Interviewer: The target is the peptidase C51 domain of SsaALP, a probable autolysin from Staphylococcus aureus. Its site is mostly loop, bordered by a helix and strands, and the binder is an antibody Fv.

The target sequence is: TPTATTGSNGNASSFNHQNLYTAGQCTWYVFDRRAQAGSPISTYWSDAKYWAGNAANDGYQVNNTPSVGSIMQSTPGPYGHVAYVERVNGDGSILISEMNYTYGPYNMNYRTIPASEVSSYAFIH

The starting antibody is: VH: QVQLVQSGAEVKKPGASVKVSCKASGYTSIYNNVNWMRQAPGQGLEWMGWIAIYDGDTTYADKFQGRVTFTLDTSISTAYMELSRLRSDDTAVYYCARLIPYYEEATIERIWGQGTLVTVSS VL: DVVMTQSPLSLPVTLGQPASISCRSSQSVVNDYGVDELHWYLQKPGQSPQLLIYEASKRASGVPDRFSGSGSGTDFTLKISRVEAEDVGVYYCMQIRHTPYTFGQGTKLEIK

Co-folded model of the target and the binder:
């Protein structure tokens, strides 16, 4: 078994640790999508609504400006929501991918966020 | 484009089992569920459950729990529904479907298969 | 289970006239993001169901703009501004907010 790598979050097991978010949820999808993009994140950030704060505590840049590959965080409902930024368009709108938004667990969708709404979200880089 | 193509009609006796296949042709996403529905002759639609493509997790409607099994063979992009201990009131057209209507800026996936008539008669 | 109740169950319409179908759910079908998880399907004779409207009000790709959906929460309406011959079939509302997912009884639209 590979020796656990050290990280800022105190997890001695590995930066490549297993996805411990609940399968089919938005958090689970974004973790997986970030790993696919080569930009892994913690599996310990809890409910989506806590991600911006927990990411900042782990040293990630968090602001209101999207970039391709960043995580859009919002706070609807009791748990919040996270999505992955697939593209930033020339007009300032963004294309996101997300899971468990409108069709239940395991179902990914794309959504365009109008430029007028983008600055109201947190983005984790 | 993705199409869902189902196996052909079947005639079964009460007490037998039936296994209906649902093959996705073209591009498919692992971030989706395959849903199964049925429609008895002259009746409305009834949801039976879903199977997650990613990990094979299943949810069955209570009415079918214990009699229906959903499986996947990802090597051939095919989902299966097996219904056991068939009764005459299981006579229906069975459908597989993906309930995501389309992805913005992505390939629009076919939503429902063509249906498979299963007739249960003695 | 969430009961979906459609009205009317039979809808004879004169070609070119408007039509309206009501769908009511026994529980709210709005999700935590404020999206109504309510879809409308048309099943033409001899065919599998085809999606018309998703998320209560969004038209599926390729669906003519004479079809529109409205409503929220528990009370939903599908409207056809001018009925055409190809609109004949059975219309179903479907909720996917709560398992088991459930359909309305269907509304059979016919040209009279």
């Amino acid at each position: 078994t590979p020796t656990a790598t050290t990280g800022s979050n105190g997890n001695a097991s590995s930066f490549n640790h297993q996805n411990l978010y609940t399968a089919g949820q938005c958090t689970w999808y974004v973790f997986d999508r970030r790993a696919q993009a080569g930009s892994p994140i913690s599996t310990y950030w809890s409910d989506a609504k806590y991600w911006a704060g927990n990411a900042a505590n782990d040293g990630y840049q968090v602001n209101n400006t999207p970039s391709v590959g960043s995580i859009m965080q919002s706070t609807p409902g009791p748990y919040g929501h996270v999505a992955y930024v697939e593209r930033v368009n020339g007009d300032g709108s963004i294309l996101i991918s997300e899971m468990n938004y409108t069709y239940g667990p395991y179902n990914m969708n794309y959504r365009t966020i109008p430029a007028s709404e983008v600055s109201s979200y947190a983005f984790i880089h | 484009q993705v199409q869902l193509v189902q196996s052909g009609a079947e005639v079964k006796k009460p007490g037998a089992s039936v296994k209906v296949s649902c093959k996705a042709s073209g591009y498919t996403s692992i971030y989706n569920n395959v849903n199964w529905m049925r429609q008895a002759p002259g009746q409305g639609l009834e949801w039976m459950g879903w199977i997650a493509i990613y990990d094979g997790d299943t949810t069955y409607a209570d009415k079918f729990q214990g009699r229906v099994t959903f499986t996947l063979d990802t090597s051939i992009s095919t989902a299966y529904m097996e219904l056991s201990r068939l009764r005459s009131d299981d006579t229906a057209v069975y459908y597989c479907a993906r309930l995501i209507p389309y992805y913005e800026e992505a390939t629009i996936e076919r939503i429902w298969g063509q249906g498979t008539l299963v007739t249960v008669s003695s | 289970d969430v009961v979906m109740t459609q009205s009317p169950l039979s809808l004879p319409v004169t070609l070119g006239q408007p039509a309206s179908i009501s769908c009511r759910s026994s529980q709210s079908v709005v999700n935590d993001y404020g999206v109504d998880e309510l879809h409308w399907y048309l099943q033409k004779p001899g065919q599998s169901p085809q999606l018309l409207i998703y998320e209560a009000s969004k038209r599926a790709s390729g669906v003519p703009d004479r079809f529109s959906g409205s409503g929220s929460g528990t009370d939903f309406t599908l409207k056809i501004s001018r009925v055409e011959a190809e609109d004949v079939g059975v219309y179903y509302c479907m909720q996917i907010r709560h398992t088991p997912y459930t359909f309305g009884q269907g509304t059979k639209l016919e040209i009279k």

How should we read the comparisons?

Designer: Every structure and outcome here is a computed view of the interface, with no laboratory measurement behind it. H: and L: mark the antibody's heavy and light chains, numbered sequentially, and unprefixed residues belong to the target. Each round is compared with the working design, the best so far.

Interviewer: We begin with H:p.Ile30Lys, H:p.Tyr103Glu and H:p.Glu109Asn. Of the old residues, only H:Tyr103 has a consistent partner, target Tyr110. Do these changes bring about stronger binding than the start?

Designer: Yes, stronger binding is predicted, and this becomes the working design. H:Lys30 forms a salt bridge with target Asp32, H:Glu103 still rests on Tyr110, and H:Asn109 makes no lasting contact. The new charge pair may help, but the three changes cannot be separated.

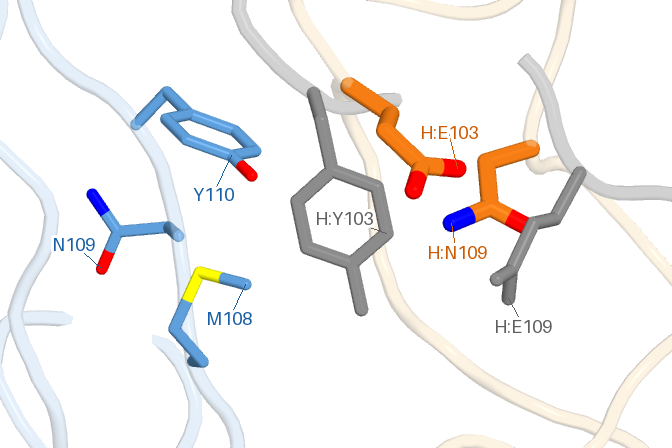
H:p.Tyr103Glu and H:p.Glu109Asn appear with old side chains in gray, new ones in orange, and target Met108, Asn109 and Tyr110 in blue. Each close-up shows one of several predicted models, with close polar atoms joined by dashes; some don't hold up in repeat predictions, and the text doesn't count them.

Interviewer: H:Ile108 has no regular contact with the target. Does H:p.Ile108Val enhance binding?

Designer: No, predicted binding is essentially unaltered, so isoleucine stays. Valine finds no partner either. Some contacts rearrange elsewhere, but the missing methyl group probably contributes little to the interface.

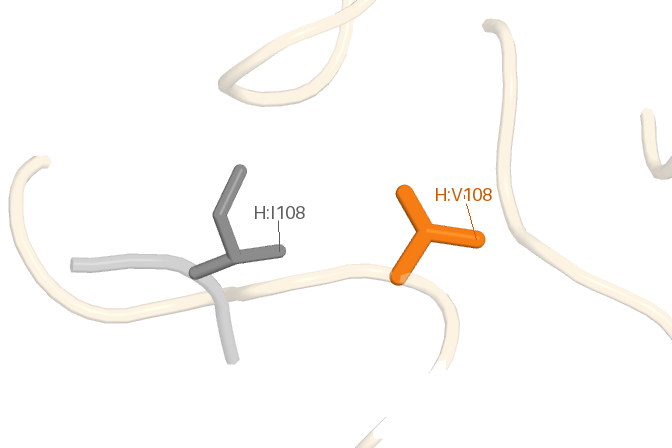
H:p.Ile108Val is shown with the old binder laid onto the new pose and no target residue near enough to draw.

Interviewer: H:Tyr102 holds nothing steadily, and L:Tyr101 only grazes target Tyr103. Would H:p.Tyr102Asp with L:p.Tyr101Arg hurt how the antibody sticks?

Designer: No, they should help slightly, and both are carried forward. H:Asp102 settles against target Asn109 and Tyr110 and hydrogen-bonds to the latter's backbone, while L:Arg101 still just brushes Tyr103. A short hydrogen-bond acceptor may suit that strand, though neither change is tested alone. Meanwhile, H:Lys30 loses its salt bridge, and H:Tyr31 its hydrogen bonds to target Asp32 and Gln36.

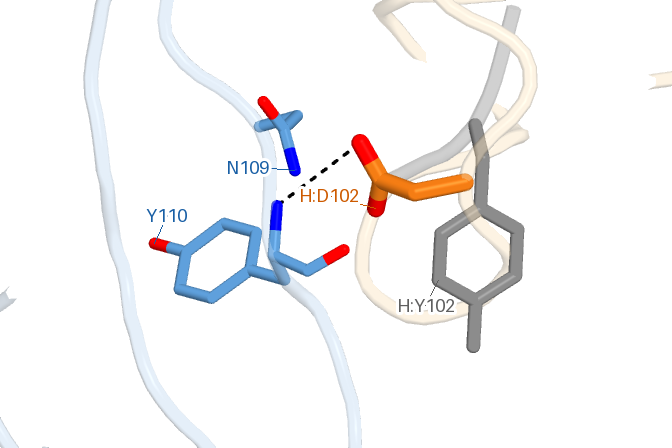
H:p.Tyr102Asp is shown beside target Asn109 and Tyr110.

Interviewer: Next come H:p.Tyr54Ala, L:p.Val30Leu and L:p.Thr99Ser. H:Tyr54 leans on target Trp28 and Tyr106, while the other two lack stable partners. Does binding become stronger?

Designer: No, modelled binding roughly matches the working design, which stays. H:Ala54 reaches both aromatic residues, and the new light-chain residues remain unengaged. That suggests a large ring is dispensable at this spot in CDR-H2.

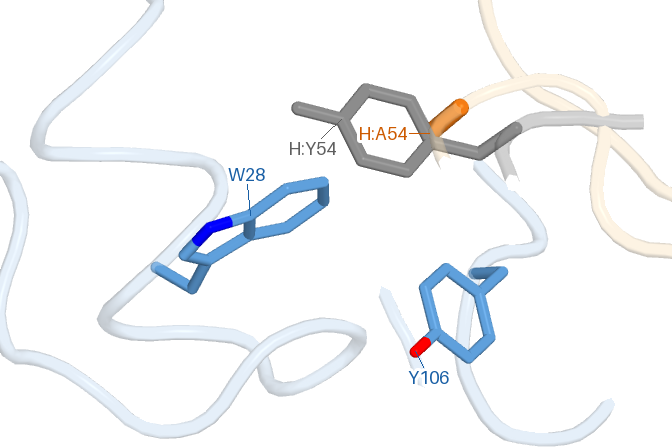
H:p.Tyr54Ala is shown with target Trp28 and Tyr106.

Interviewer: In the working design, H:Asp57 of that same loop has no persistent contact. Does H:p.Asp57Ala enhance binding?

Designer: No, the prediction is about the same, and the change is dropped. Alanine only skims target Tyr106, so apparently little is gained or given up.

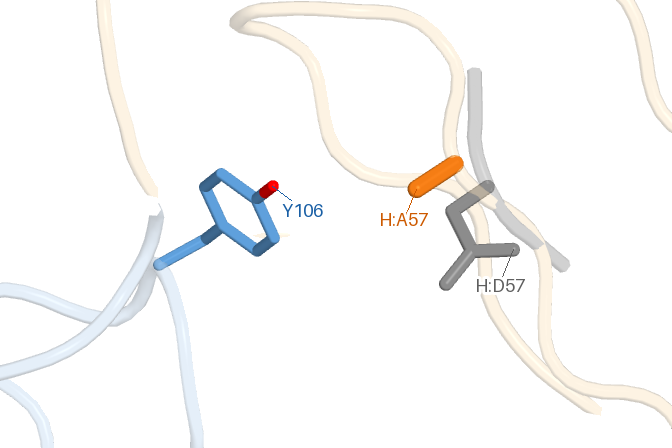
H:p.Asp57Ala is shown near target Tyr106.

Interviewer: Consider H:p.Asn33His, H:p.Pro101Tyr and L:p.Val35Gln. H:Asn33 lies against target Asn107 and bonds to it through its own backbone, H:Pro101 touches Tyr103, and L:Val35 touches Tyr101. Would this combination hurt?

Designer: Yes, it is predicted to hurt, so it is set aside. H:His33 hydrogen-bonds to target Asn107 and the Pro105 backbone, H:Tyr101 to the Met108 backbone, and L:Gln35 to Tyr101. However, target Tyr103 loses its packing with both the proline and H:Ile100, and H:Tyr31 leaves Met108. The new polar contacts may not repay the lost fit, but no single change can be blamed.

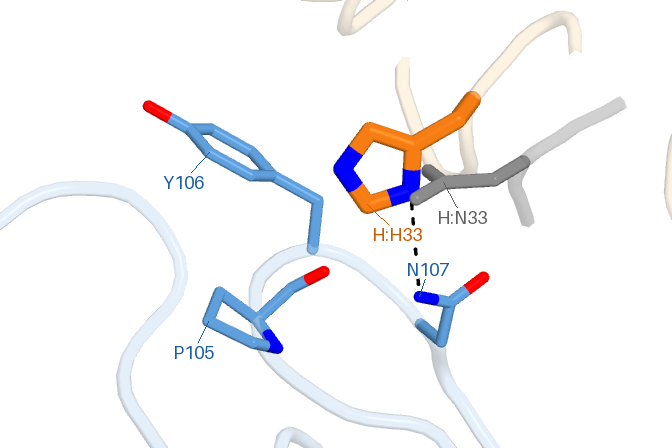
H:p.Asn33His is shown with target Pro105, Tyr106 and Asn107.

Interviewer: H:Glu104 in CDR-H3 forms a salt bridge with target Arg87 and sits against Leu95 and Tyr110. Does H:p.Glu104Trp give stronger binding?

Designer: No, computed binding stays about level, and glutamate remains. Tryptophan covers the same three residues without the salt bridge. Its broad ring plausibly makes up for the lost charge pairing.

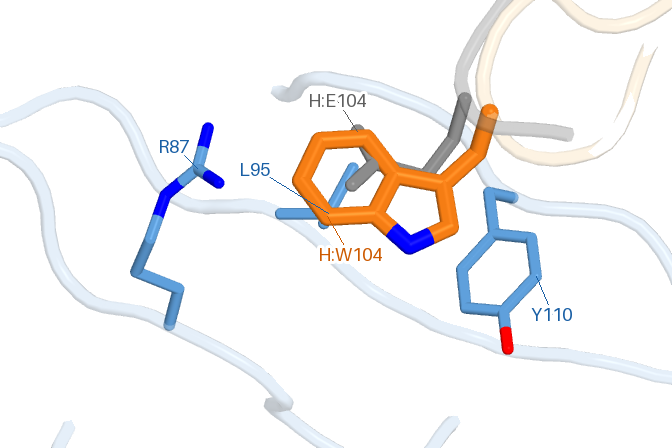
H:p.Glu104Trp is shown with target Arg87, Leu95 and Tyr110.

Interviewer: H:Tyr31 in CDR-H1 nestles among target Trp28, Tyr29, Met99 and Met108. Does H:p.Tyr31Leu enhance binding?

Designer: No, it reduces predicted binding and is not kept. Leucine retains Tyr29 and the methionines but misses Trp28. It is hydrophobic, yet seems too short to span this patch as the flat ring does.

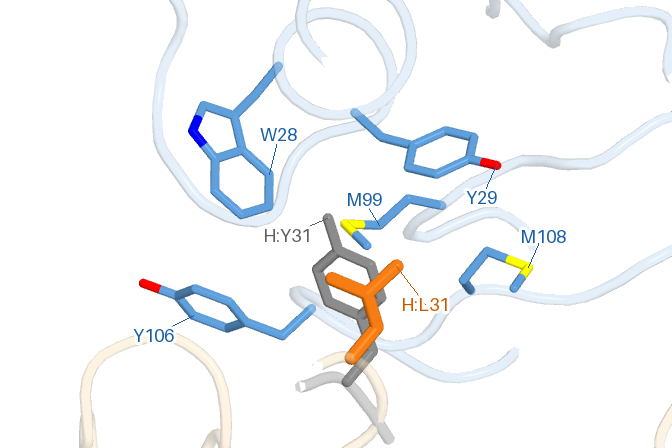
H:p.Tyr31Leu is shown among target Trp28, Tyr29, Met99, Tyr106 and Met108.

Interviewer: Would H:p.Tyr31Ile, replacing the same tyrosine on that patch, hurt?

Designer: Yes, binding is expected to suffer, so tyrosine stays. Isoleucine reaches only the methionines, losing both Trp28 and Tyr29. Together, these two rounds suggest that reach and shape matter here beyond hydrophobicity.

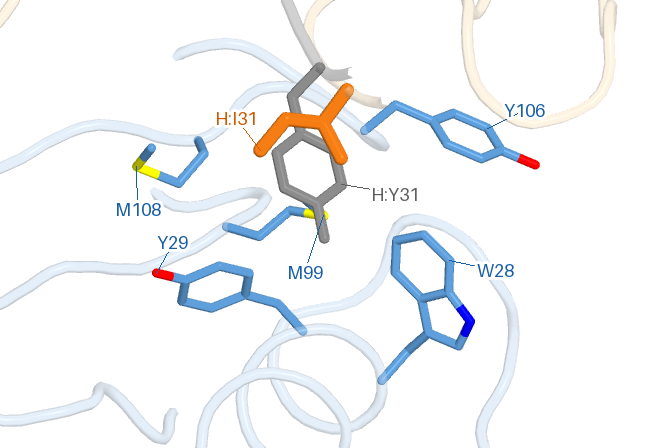
H:p.Tyr31Ile is shown among target Trp28, Tyr29, Met99, Tyr106 and Met108.

Interviewer: L:Tyr33 in CDR-L1 rests on target Pro76, His81 and Tyr101. Does L:p.Tyr33Met bring stronger binding?

Designer: No, it is predicted to roughly match the working design and is left out. Methionine keeps Pro76 and Tyr101 but gives up His81. A flexible nonpolar chain appears adequate here.

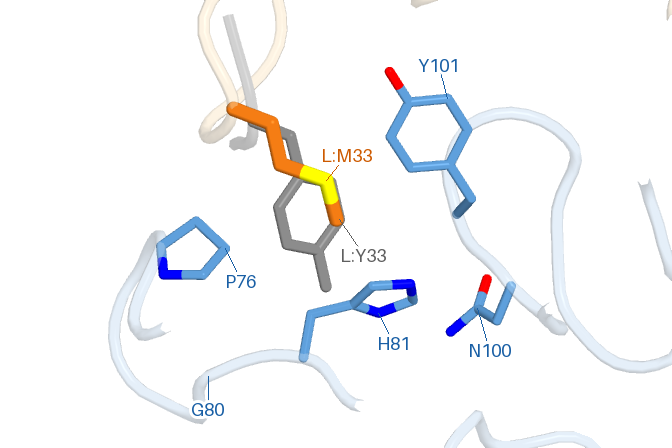
L:p.Tyr33Met is shown with target Pro76, Gly80, His81, Asn100 and Tyr101.

Interviewer: H:Glu105 both touches and hydrogen-bonds to target Tyr110. Does reversing its charge with H:p.Glu105Arg enhance binding?

Designer: No, modelled binding hardly moves, and we keep glutamate. Arginine makes the same kinds of contact with Tyr110. Since that partner is uncharged, length and hydrogen bonding may count for more than the sign of the charge.

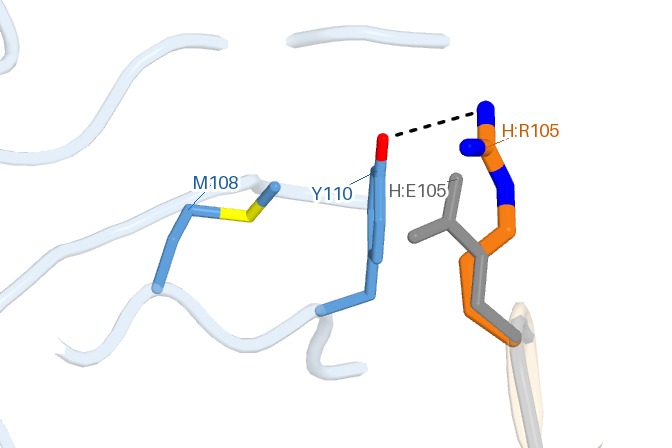
H:p.Glu105Arg is shown beside target Met108 and Tyr110.

Interviewer: Now H:p.Tyr31Leu comes with H:p.Tyr54Leu and L:p.Val35Trp. H:Tyr31 covers its aromatic and methionine patch, H:Tyr54 meets target Trp28 and Tyr106, and L:Val35 meets Tyr101. Would these hurt?

Designer: No, the prediction shows no real effect, and the working design stands. The pose shifts, with H:Leu31 touching only the methionines and H:Leu54 keeping both partners. L:Trp35 hydrogen-bonds to target Tyr101 and lies against it and Thr102. Since H:p.Tyr31Leu alone fares worse, the companion changes probably compensate, perhaps through the tryptophan's wider contact or the altered pose.

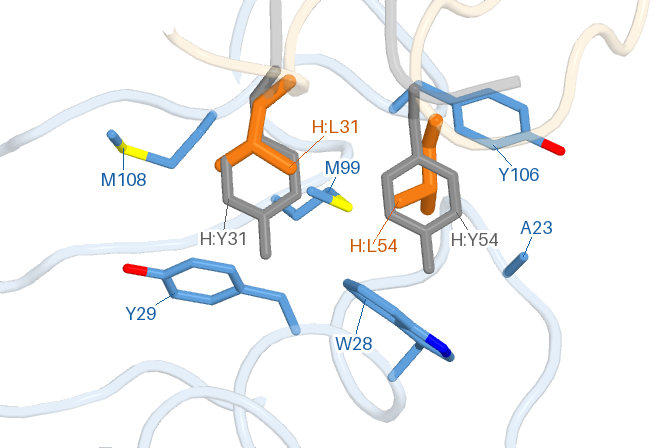
H:p.Tyr31Leu and H:p.Tyr54Leu are shown with target Ala23, Trp28, Tyr29, Met99, Tyr106 and Met108.

Interviewer: H:Ile100 in CDR-H3 presses against target Tyr103, Asn107 and Asn109. Does H:p.Ile100Val bring about stronger binding?

Designer: Yes, predicted binding strengthens, and valine joins the working design. It keeps all three partners, while H:Asn32 gains contact with Asn107 and H:Asp102 loses its bond to the Tyr110 backbone. The smaller side chain may fit more comfortably, but the contacts alone don't explain the gain.

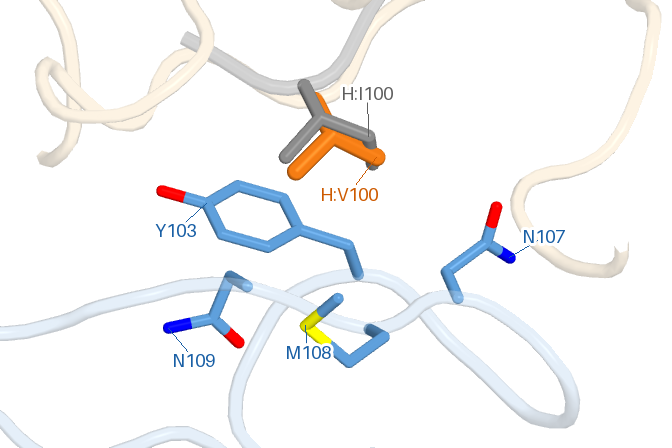
H:p.Ile100Val is shown with target Tyr103, Asn107, Met108 and Asn109.

Interviewer: H:Asp57 now lies against target Tyr106, while H:Ile108 still has no steady partner. Does pairing H:p.Asp57Ala with H:p.Ile108Val enhance binding?

Designer: No, it slightly reduces predicted binding, so neither is adopted. H:Ala57 keeps Tyr106, and H:Val108 remains unengaged. Bonds to target Asp32 and Gln36 return, but H:Tyr54 leaves Tyr106, H:Delta-free H:Asp102 leaves Asn109, and L:Tyr33 leaves Pro76. Those scattered losses may explain the dip. Changes that look neutral separately need not stay neutral together in a different background.

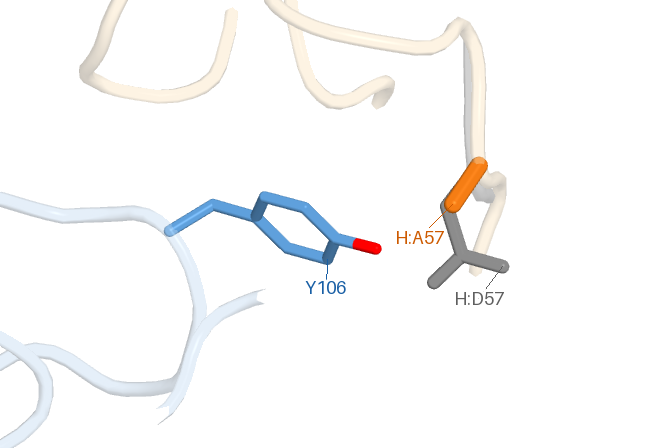
H:p.Asp57Ala is shown beside target Tyr106.

Interviewer: Which design comes out best overall?

Designer: The one carrying H:p.Ile30Lys, H:p.Ile100Val, H:p.Tyr102Asp, H:p.Tyr103Glu, H:p.Glu109Asn and L:p.Tyr101Arg. It is predicted to be far better than the start, with a confidently modelled interface.

Its sequence is: VH: QVQLVQSGAEVKKPGASVKVSCKASGYTSKYNNVNWMRQAPGQGLEWMGWIAIYDGDTTYADKFQGRVTFTLDTSISTAYMELSRLRSDDTAVYYCARLVPDEEEATINRIWGQGTLVTVSS VL: DVVMTQSPLSLPVTLGQPASISCRSSQSVVNDYGVDELHWYLQKPGQSPQLLIYEASKRASGVPDRFSGSGSGTDFTLKISRVEAEDVGVYYCMQIRHTPRTFGQGTKLEIK

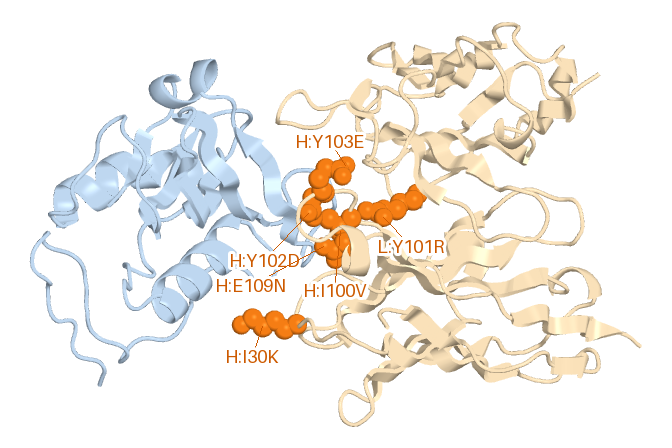
The whole final complex shows the target in pale blue and the binder in pale orange, with side chains that differ from the start as orange spheres.

Interviewer: What does this target want from a binder?

Designer: The predictions favor a close fit along the target's stretch from Tyr101 to Tyr110. H:Asn32, H:Asn33, H:Asp55 and L:Glu55 supply hydrogen bonds there, while compact H:Val100 and H:Pro101 meet Tyr103. Valine is preferred to isoleucine at H:100, and short, polar H:Asp102 appears to suit Asn109 and Tyr110. At H:31, they favor tyrosine's ring spanning Trp28, Tyr29, Met99 and Met108.

Other positions look tolerant: H:54 takes smaller nonpolar residues in the combinations tried, L:33 takes methionine, H:104 glutamate or tryptophan, and H:105 a long side chain of either charge. The predictions argue against putting leucine or isoleucine at H:31 without compensation, and against trading established packing for extra hydrogen bonds.